Side-chain swaps in a minibinder against a Gemella transposase family protein

The target is a transposase family protein from Gemella.

Target sequence: MCNYSKSLKTTLQITDENIKILDKTEKIEINGCIHLVYYGVLEASSSSCPHCGKCEITNNGYRKVKVKMPTISDKSAILYLNKQRFICKDCRKSFTAQTTEVRKNSNTSKNLRAGIIKRLSKENTSKEIAESCAVSTNTVLRIQSDLSKTLERPKTLPYY

Starting binder sequence: DKIFDEIIDLARELLKANSEEEIYKLIIKIAKKMEKYAKVPVDVEKKKKDKKTLEIKFNIKINGDNFTAKFVDKKGRLKFIFFILFILYQLEQ

Backbone model:
Amino acid sequence: MCNYSKSLKTTLQITDENIKILDKTEKIEINGCIHLVYYGVLEASSSSCPHCGKCEITNNGYRKVKVKMPTISDKSAILYLNKQRFICKDCRKSFTAQTTEVRKNSNTSKNLRAGIIKRLSKENTSKEIAESCAVSTNTVLRIQSDLSKTLERPKTLPYY
Amino acid sequence: DKIFDEIIDLARELLKANSEEEIYKLIIKIAKKMEKYAKVPVDVEKKKKDKKTLEIKFNIKINGDNFTAKFVDKKGRLKFIFFILFILYQLEQ
Repeated sequence: MCNYSKSLKTTLQITDENIKILDKTEKIEINGCIHLVYYGVLEASSSSCPHCGKCEITNNGYRKVKVKMPTISDKSAILYLNKQRFICKDCRKSFTAQTTEVRKNSNTSKNLRAGIIKRLSKENTSKEIAESCAVSTNTVLRIQSDLSKTLERPKTLPYY
Repeated sequence: DKIFDEIIDLARELLKANSEEEIYKLIIKIAKKMEKYAKVPVDVEKKKKDKKTLEIKFNIKINGDNFTAKFVDKKGRLKFIFFILFILYQLEQ
């Protein structure tokens, strides 16, 4: 039986009620750097298939993703999020529970991304931002590039 | 959201602006849209410097926290726009 922790969820600043954080933490050291490790489960409410609209859906296992979180006391923080998967009995297509806490096809939480954007608005270099947020310089440059491209062209796709 | 997209469109116009007067007018438009979106006051203050340089201070208070950006010249536009994007993400929480 898994025990869930409301205090760890508050520490991670996660507000999605469909996400539960396990009462389990780990510290790992990689190349002299401490990484804080947390575990969570995303179980979306059963509603309708996003492909056909029918309501006959069943569980189809889980998909584990690694989510980079904002630092805690200057330490890297990682959330392993176990996302519930479903299959529609009618159209036989599968889909995964979604959350606004992490963008589709991204390993960066919304709060970490927001923190990077905040620092980009100040007089910080990409290297300083990467060190402060415990991410690679390439991650910072990629976010900056994505934002610049969005500003150069009209937004045509709501999810991408 | 419609207001979100309007603010982004104004930010695109700000990048293309050629004069300090046009820049100031666009920042005022952004502030007014943000007041409607966030339902909190946005304070915009301008100072004329000795030369032709204009300093614009943009402040918004969200849940008791003040968020301030200063915009001095054309070079600061991108950093100001990143500040606007950060504020929009704060408001969506």

Every structure and outcome described here comes from a model's prediction, not from an experiment.

Candidate 1. With F82→Q, the predicted association of the binder with the target seems to deteriorate. Position 82 lies in binder helix 3. Neither the aromatic original nor the polar variant can be placed reliably on the target, so contacts offer no explanation. The starting design remains the incumbent.

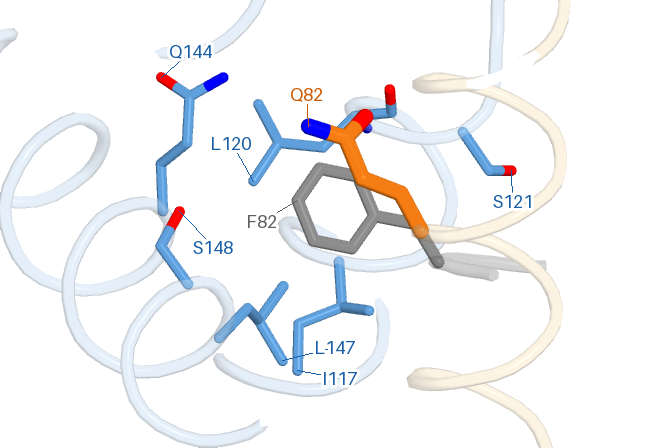
F82→Q, with the old side chain in gray, the new one in orange, and target residues including L120, S121, Q144 and L147 in blue. These views use one predicted model apiece and draw its polar contacts as dashes; the text follows the consensus of the predictions, so the two can differ.

Candidate 2. With L78→I + K79→T, predicted binding goes down. Both swaps put β-branched residues into helix 3, which may make it less stable, but there is still no dependable model of the complex to interpret. Neither is kept.

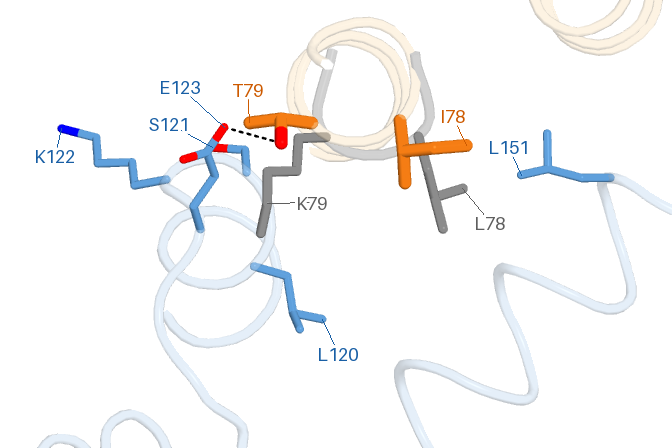
L78→I + K79→T beside target L120, S121, K122, E123 and L151.

Candidate 3. For L78→M + F82→Y, the computed effect on binding is highly favorable. The binder now adopts a well-defined position, with M78 against target L151 and Y82 against target L120, S121 and L147. Flexible methionine and a hydroxyl-bearing ring plausibly suit this leucine-rich surface with its polar edge, though their contributions cannot be separated. This candidate becomes the incumbent.

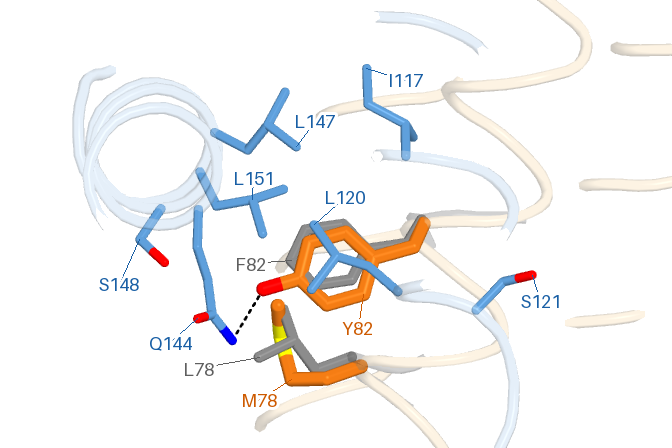
L78→M + F82→Y with target L120, S121, Q144, L147 and L151.

Candidate 4. Between E92→I and the incumbent, the advantage in predicted binding goes to the incumbent. E92, late in helix 3, only grazes target Y159 and Y160, and isoleucine makes no lasting contact. A charged side chain may suit this peripheral site better than a hydrophobic one.

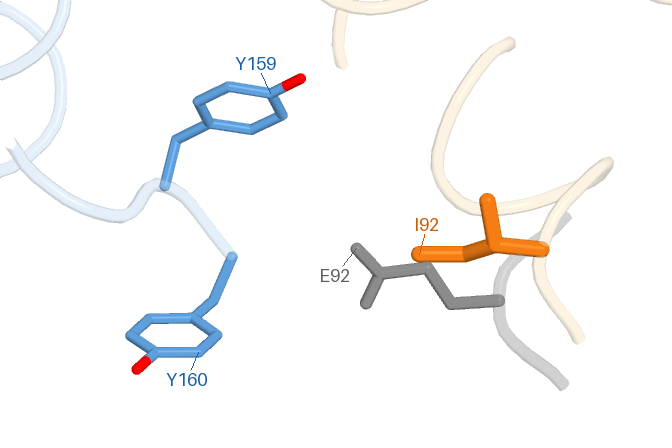
E92→I near target Y159 and Y160.

Candidate 5. Relative to the incumbent, L85→P makes the modelled interaction much weaker. L85 rests against target L147, whereas the variant has no reliable placement. Proline lacks a backbone amide hydrogen and probably distorts helix 3, which presents most of the contacting residues. The swap is discarded.

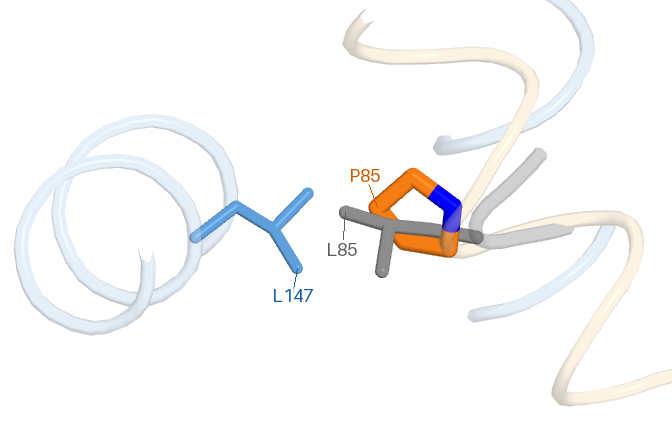
L85→P overlaid on the earlier design's pose, next to target L147.

Candidate 6. With F4→Y, the predicted association seems to hold. In helix 1, F4 brushes target Y159, while tyrosine has no consistent partner. Elsewhere, binder I8 meets target T150, binder R12 meets target P154, and binder K79 hydrogen-bonds to the backbone of target L120, but binder M78 leaves target L151. The rearrangement brings no clear gain, and the incumbent stands.

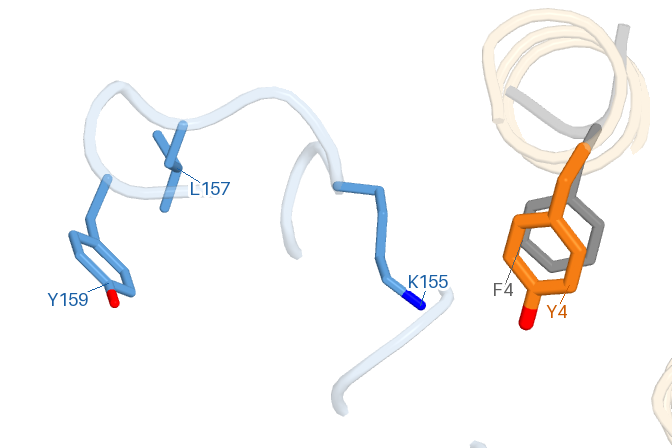
F4→Y near target K155, L157 and Y159.

Candidate 7. With Y82→F + F86→M, predicted binding falls sharply. In the incumbent, Y82 lies against target L120, S121 and L147, and F86, one helical turn on, against target A114 and K118. The variant no longer docks convincingly. The missing hydroxyl at 82, the missing ring at 86, or both could be responsible, and the pair is dropped.

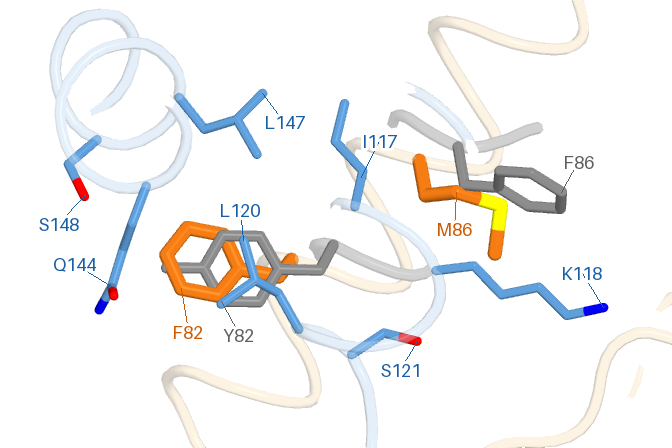
Y82→F + F86→M with target I117, K118, L120, S121, Q144 and L147.

Candidate 8. For F86→I + E92→L, the computed effect on binding is highly unfavorable. The swaps replace the ring covering target A114 and K118 and the glutamate skimming target Y159 and Y160, and the binder's position becomes uncertain. A preference for a ring at 86 is plausible, but a hydrophobic swap at 92 already carries a cost alone. Neither is retained.

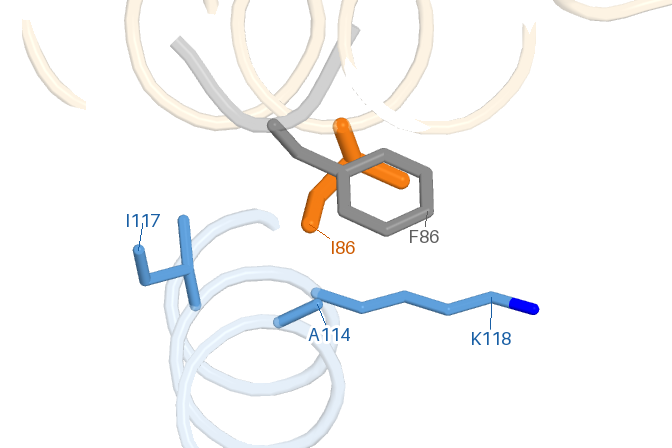
F86→I beside target A114, I117 and K118.

Candidate 9. Between R12→K + Y82→L and the incumbent, predicted binding favors the incumbent by a wide margin. R12, in helix 1, hydrogen-bonds to the backbone of target T150, L151 and R153 and leans on L151. Lysine cannot reproduce arginine's spread of donors, and leucine offers target L120, S121 and L147 less surface than tyrosine. Either could explain why no trustworthy complex emerges.

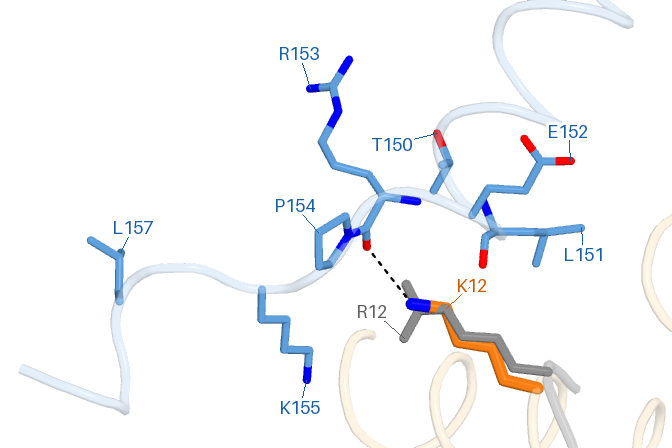
R12→K with target T150, L151, E152 and R153.

Candidate 10. Relative to the incumbent, F58→M + E92→H makes the modelled interaction weaker. Position 58, in binder strand 2, has no stable target contact with either residue. Histidine at 92 loses the faint contact with target Y159 and Y160, while binder R12 gains packing against target R153. These small shifts do not explain the decline, and the pair is dropped.

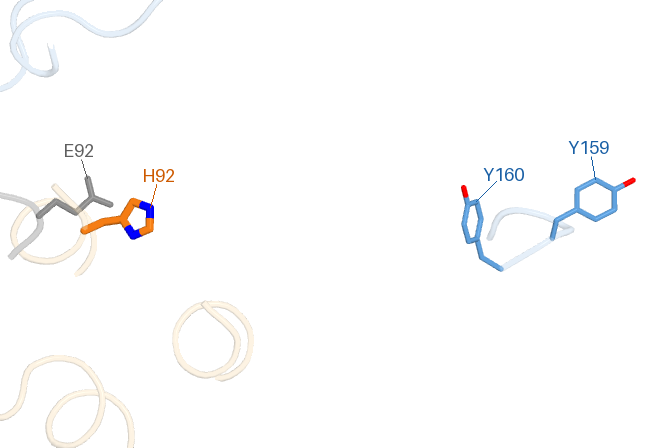
E92→H near target Y159 and Y160.

Candidate 11. With I81→Y + E92→D, the predicted association seems to deteriorate severely. I81, in helix 3, sits against target L151, and E92 grazes target Y159 and Y160, but the variant has no settled binding mode. Tyrosine may be too bulky beside that leucine, although the shorter acid at 92 could also contribute. The incumbent is unchanged.

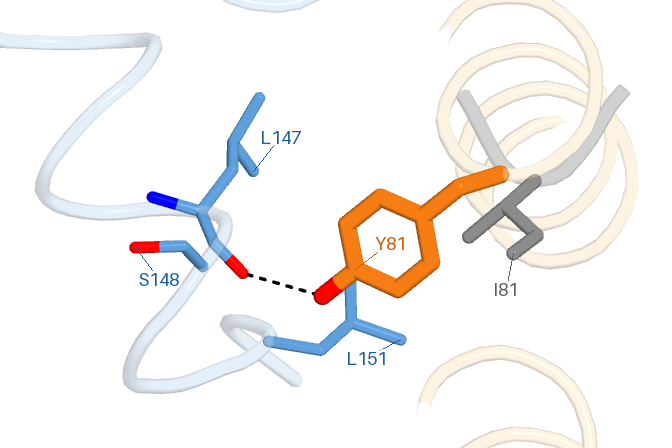
I81→Y beside target L147, S148 and L151.

Candidate 12. With L85→F, predicted binding goes up. Leucine reaches only target L147, whereas phenylalanine spans target L147, T150 and L151. The broader ring probably buries more nonpolar surface across neighboring turns of the target helix while, unlike proline, preserving the binder's own helix. F85 joins M78 and Y82 in the new incumbent.

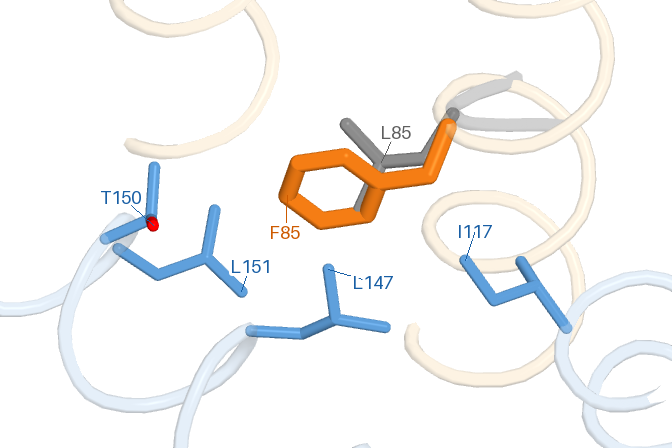
L85→F with target I117, L147, T150 and L151.

Candidate 13. For L10→K + F83→N, the computed effect on binding is highly unfavorable. F83, in helix 3, only skims target S121, while asparagine packs against it and hydrogen-bonds to target K118 and S121. Position 10, in helix 1, has no regular target partner before or after. Replacing two hydrophobic residues may harm the binder's fold more than the new bonds help. Both swaps are discarded.

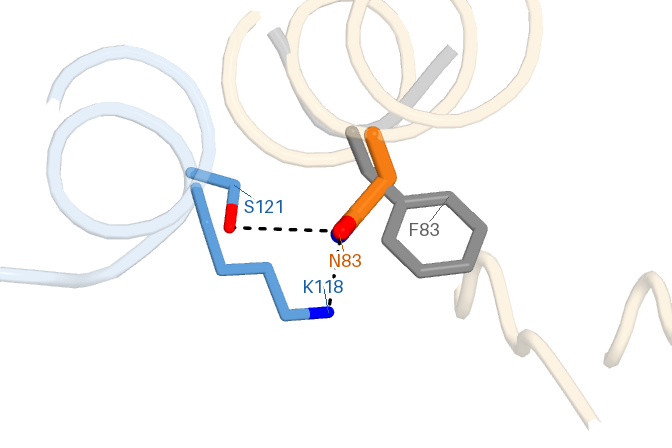
F83→N beside target K118 and S121.

Candidate 14. Between F83→L and the incumbent, the advantage in predicted binding lies with the incumbent. Both side chains make only glancing contact with target S121. Elsewhere, binder F67 picks up target K118 and binder Y89 loses target A114, suggesting that the ring at 83 helps indirectly by positioning helix 3.

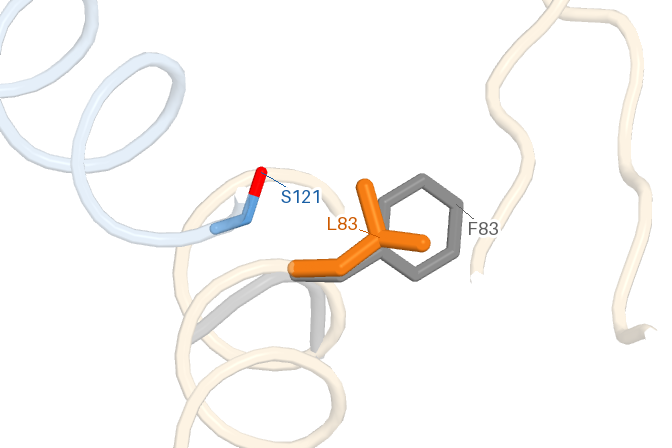
F83→L beside target S121.

Candidate 15. Relative to the incumbent, T68→H + Y82→F makes the modelled interaction weaker. In binder strand 3, position 68 goes from a marginal contact with target K122 to a backbone hydrogen bond. F82 keeps the packing against target L120, S121 and L147 and adds target Q144. The decline despite these gains fits a role for the tyrosine hydroxyl, but histidine could equally be the cause. Neither swap is kept.

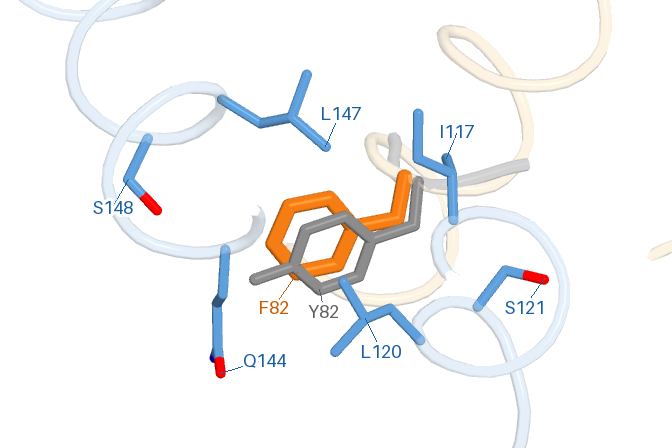
Y82→F with target L120, S121, Q144 and L147.

Candidate 16. With R12→M, the predicted association seems to hold. Methionine stays against target L151 but gives up arginine's hydrogen bonds to the target backbone and its packing against target R153. Binder D5 gains a backbone hydrogen bond to target R153, binder I8 settles against target L151 and R153, and binder M78 loses target L151. Helix 1 apparently compensates for the lost bonds. The incumbent keeps R12.

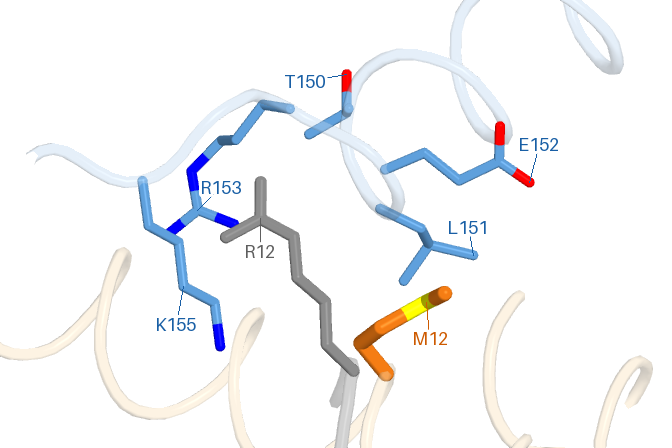
R12→M with target T150, L151, E152 and R153.

Candidate 17. With Y89→T, predicted binding goes up. Either residue, late in helix 3, contacts target A114, but with threonine there, binder Y82 also reaches target Q144 and binder F86 reaches target I117. The smaller side chain may let the helix seat more closely. The swap is kept.

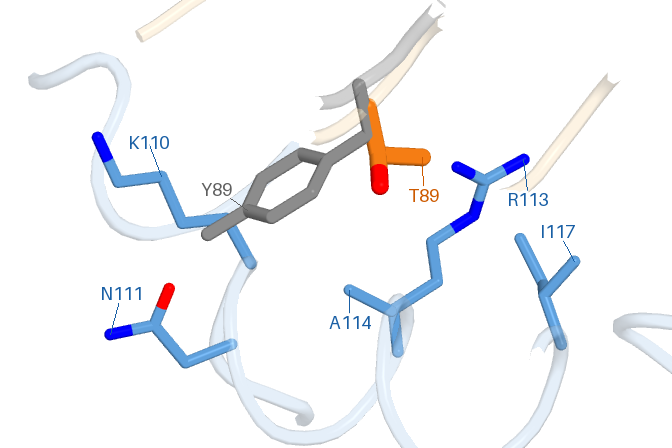
Y89→T with target K110, N111, R113, A114 and I117.

Candidate 17 is the best design overall. It carries L78→M + F82→Y + L85→F + Y89→T, has a confidently modelled interface, and is predicted to bind far better than the starting design.

Final binder sequence: DKIFDEIIDLARELLKANSEEEIYKLIIKIAKKMEKYAKVPVDVEKKKKDKKTLEIKFNIKINGDNFTAKFVDKKGRMKFIYFIFFILTQLEQ

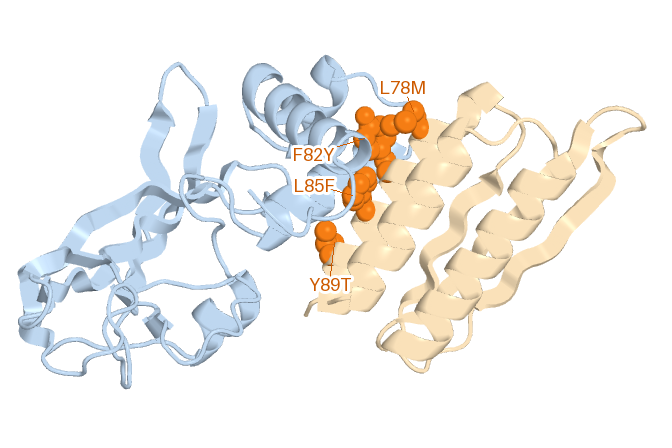
The final complex, with the target in pale blue, the binder in pale orange, and side chains that differ from the start as orange spheres.

The predictions favor a largely hydrophobic face on binder helix 3, laid against the target's helices and centered on three aromatic residues. Y82 contacts target L120, S121, Q144 and L147 and, in the final model, hydrogen-bonds to that glutamine. F85 covers target L147, T150 and L151, and F86 covers target A114, I117 and K118. Of these, only the benefit of F85 is isolated by a single swap. On one side of the rings, the nonpolar binder residues M78 and I81 meet target L151. On the other, threonine is favored over tyrosine at 89, opposite target A114.

Around this center, binder K79 lies against target S121 and K122, and binder Q93 contacts target K110 and hydrogen-bonds to target N111. From binder helix 1, I8 meets target T150, while R12 bonds to the backbone of target T150 and L151, although methionine at 12 is predicted to serve about as well.

The predictions also favor keeping binder F83 and E92, despite their scant contact with the target. They disfavor proline at 85 and, on the less certain evidence of paired swaps, tyrosine at 81 or the loss of a ring at 82 or 86. Trading hydrophobic residues for polar ones can lower predicted binding even when the interface gains hydrogen bonds.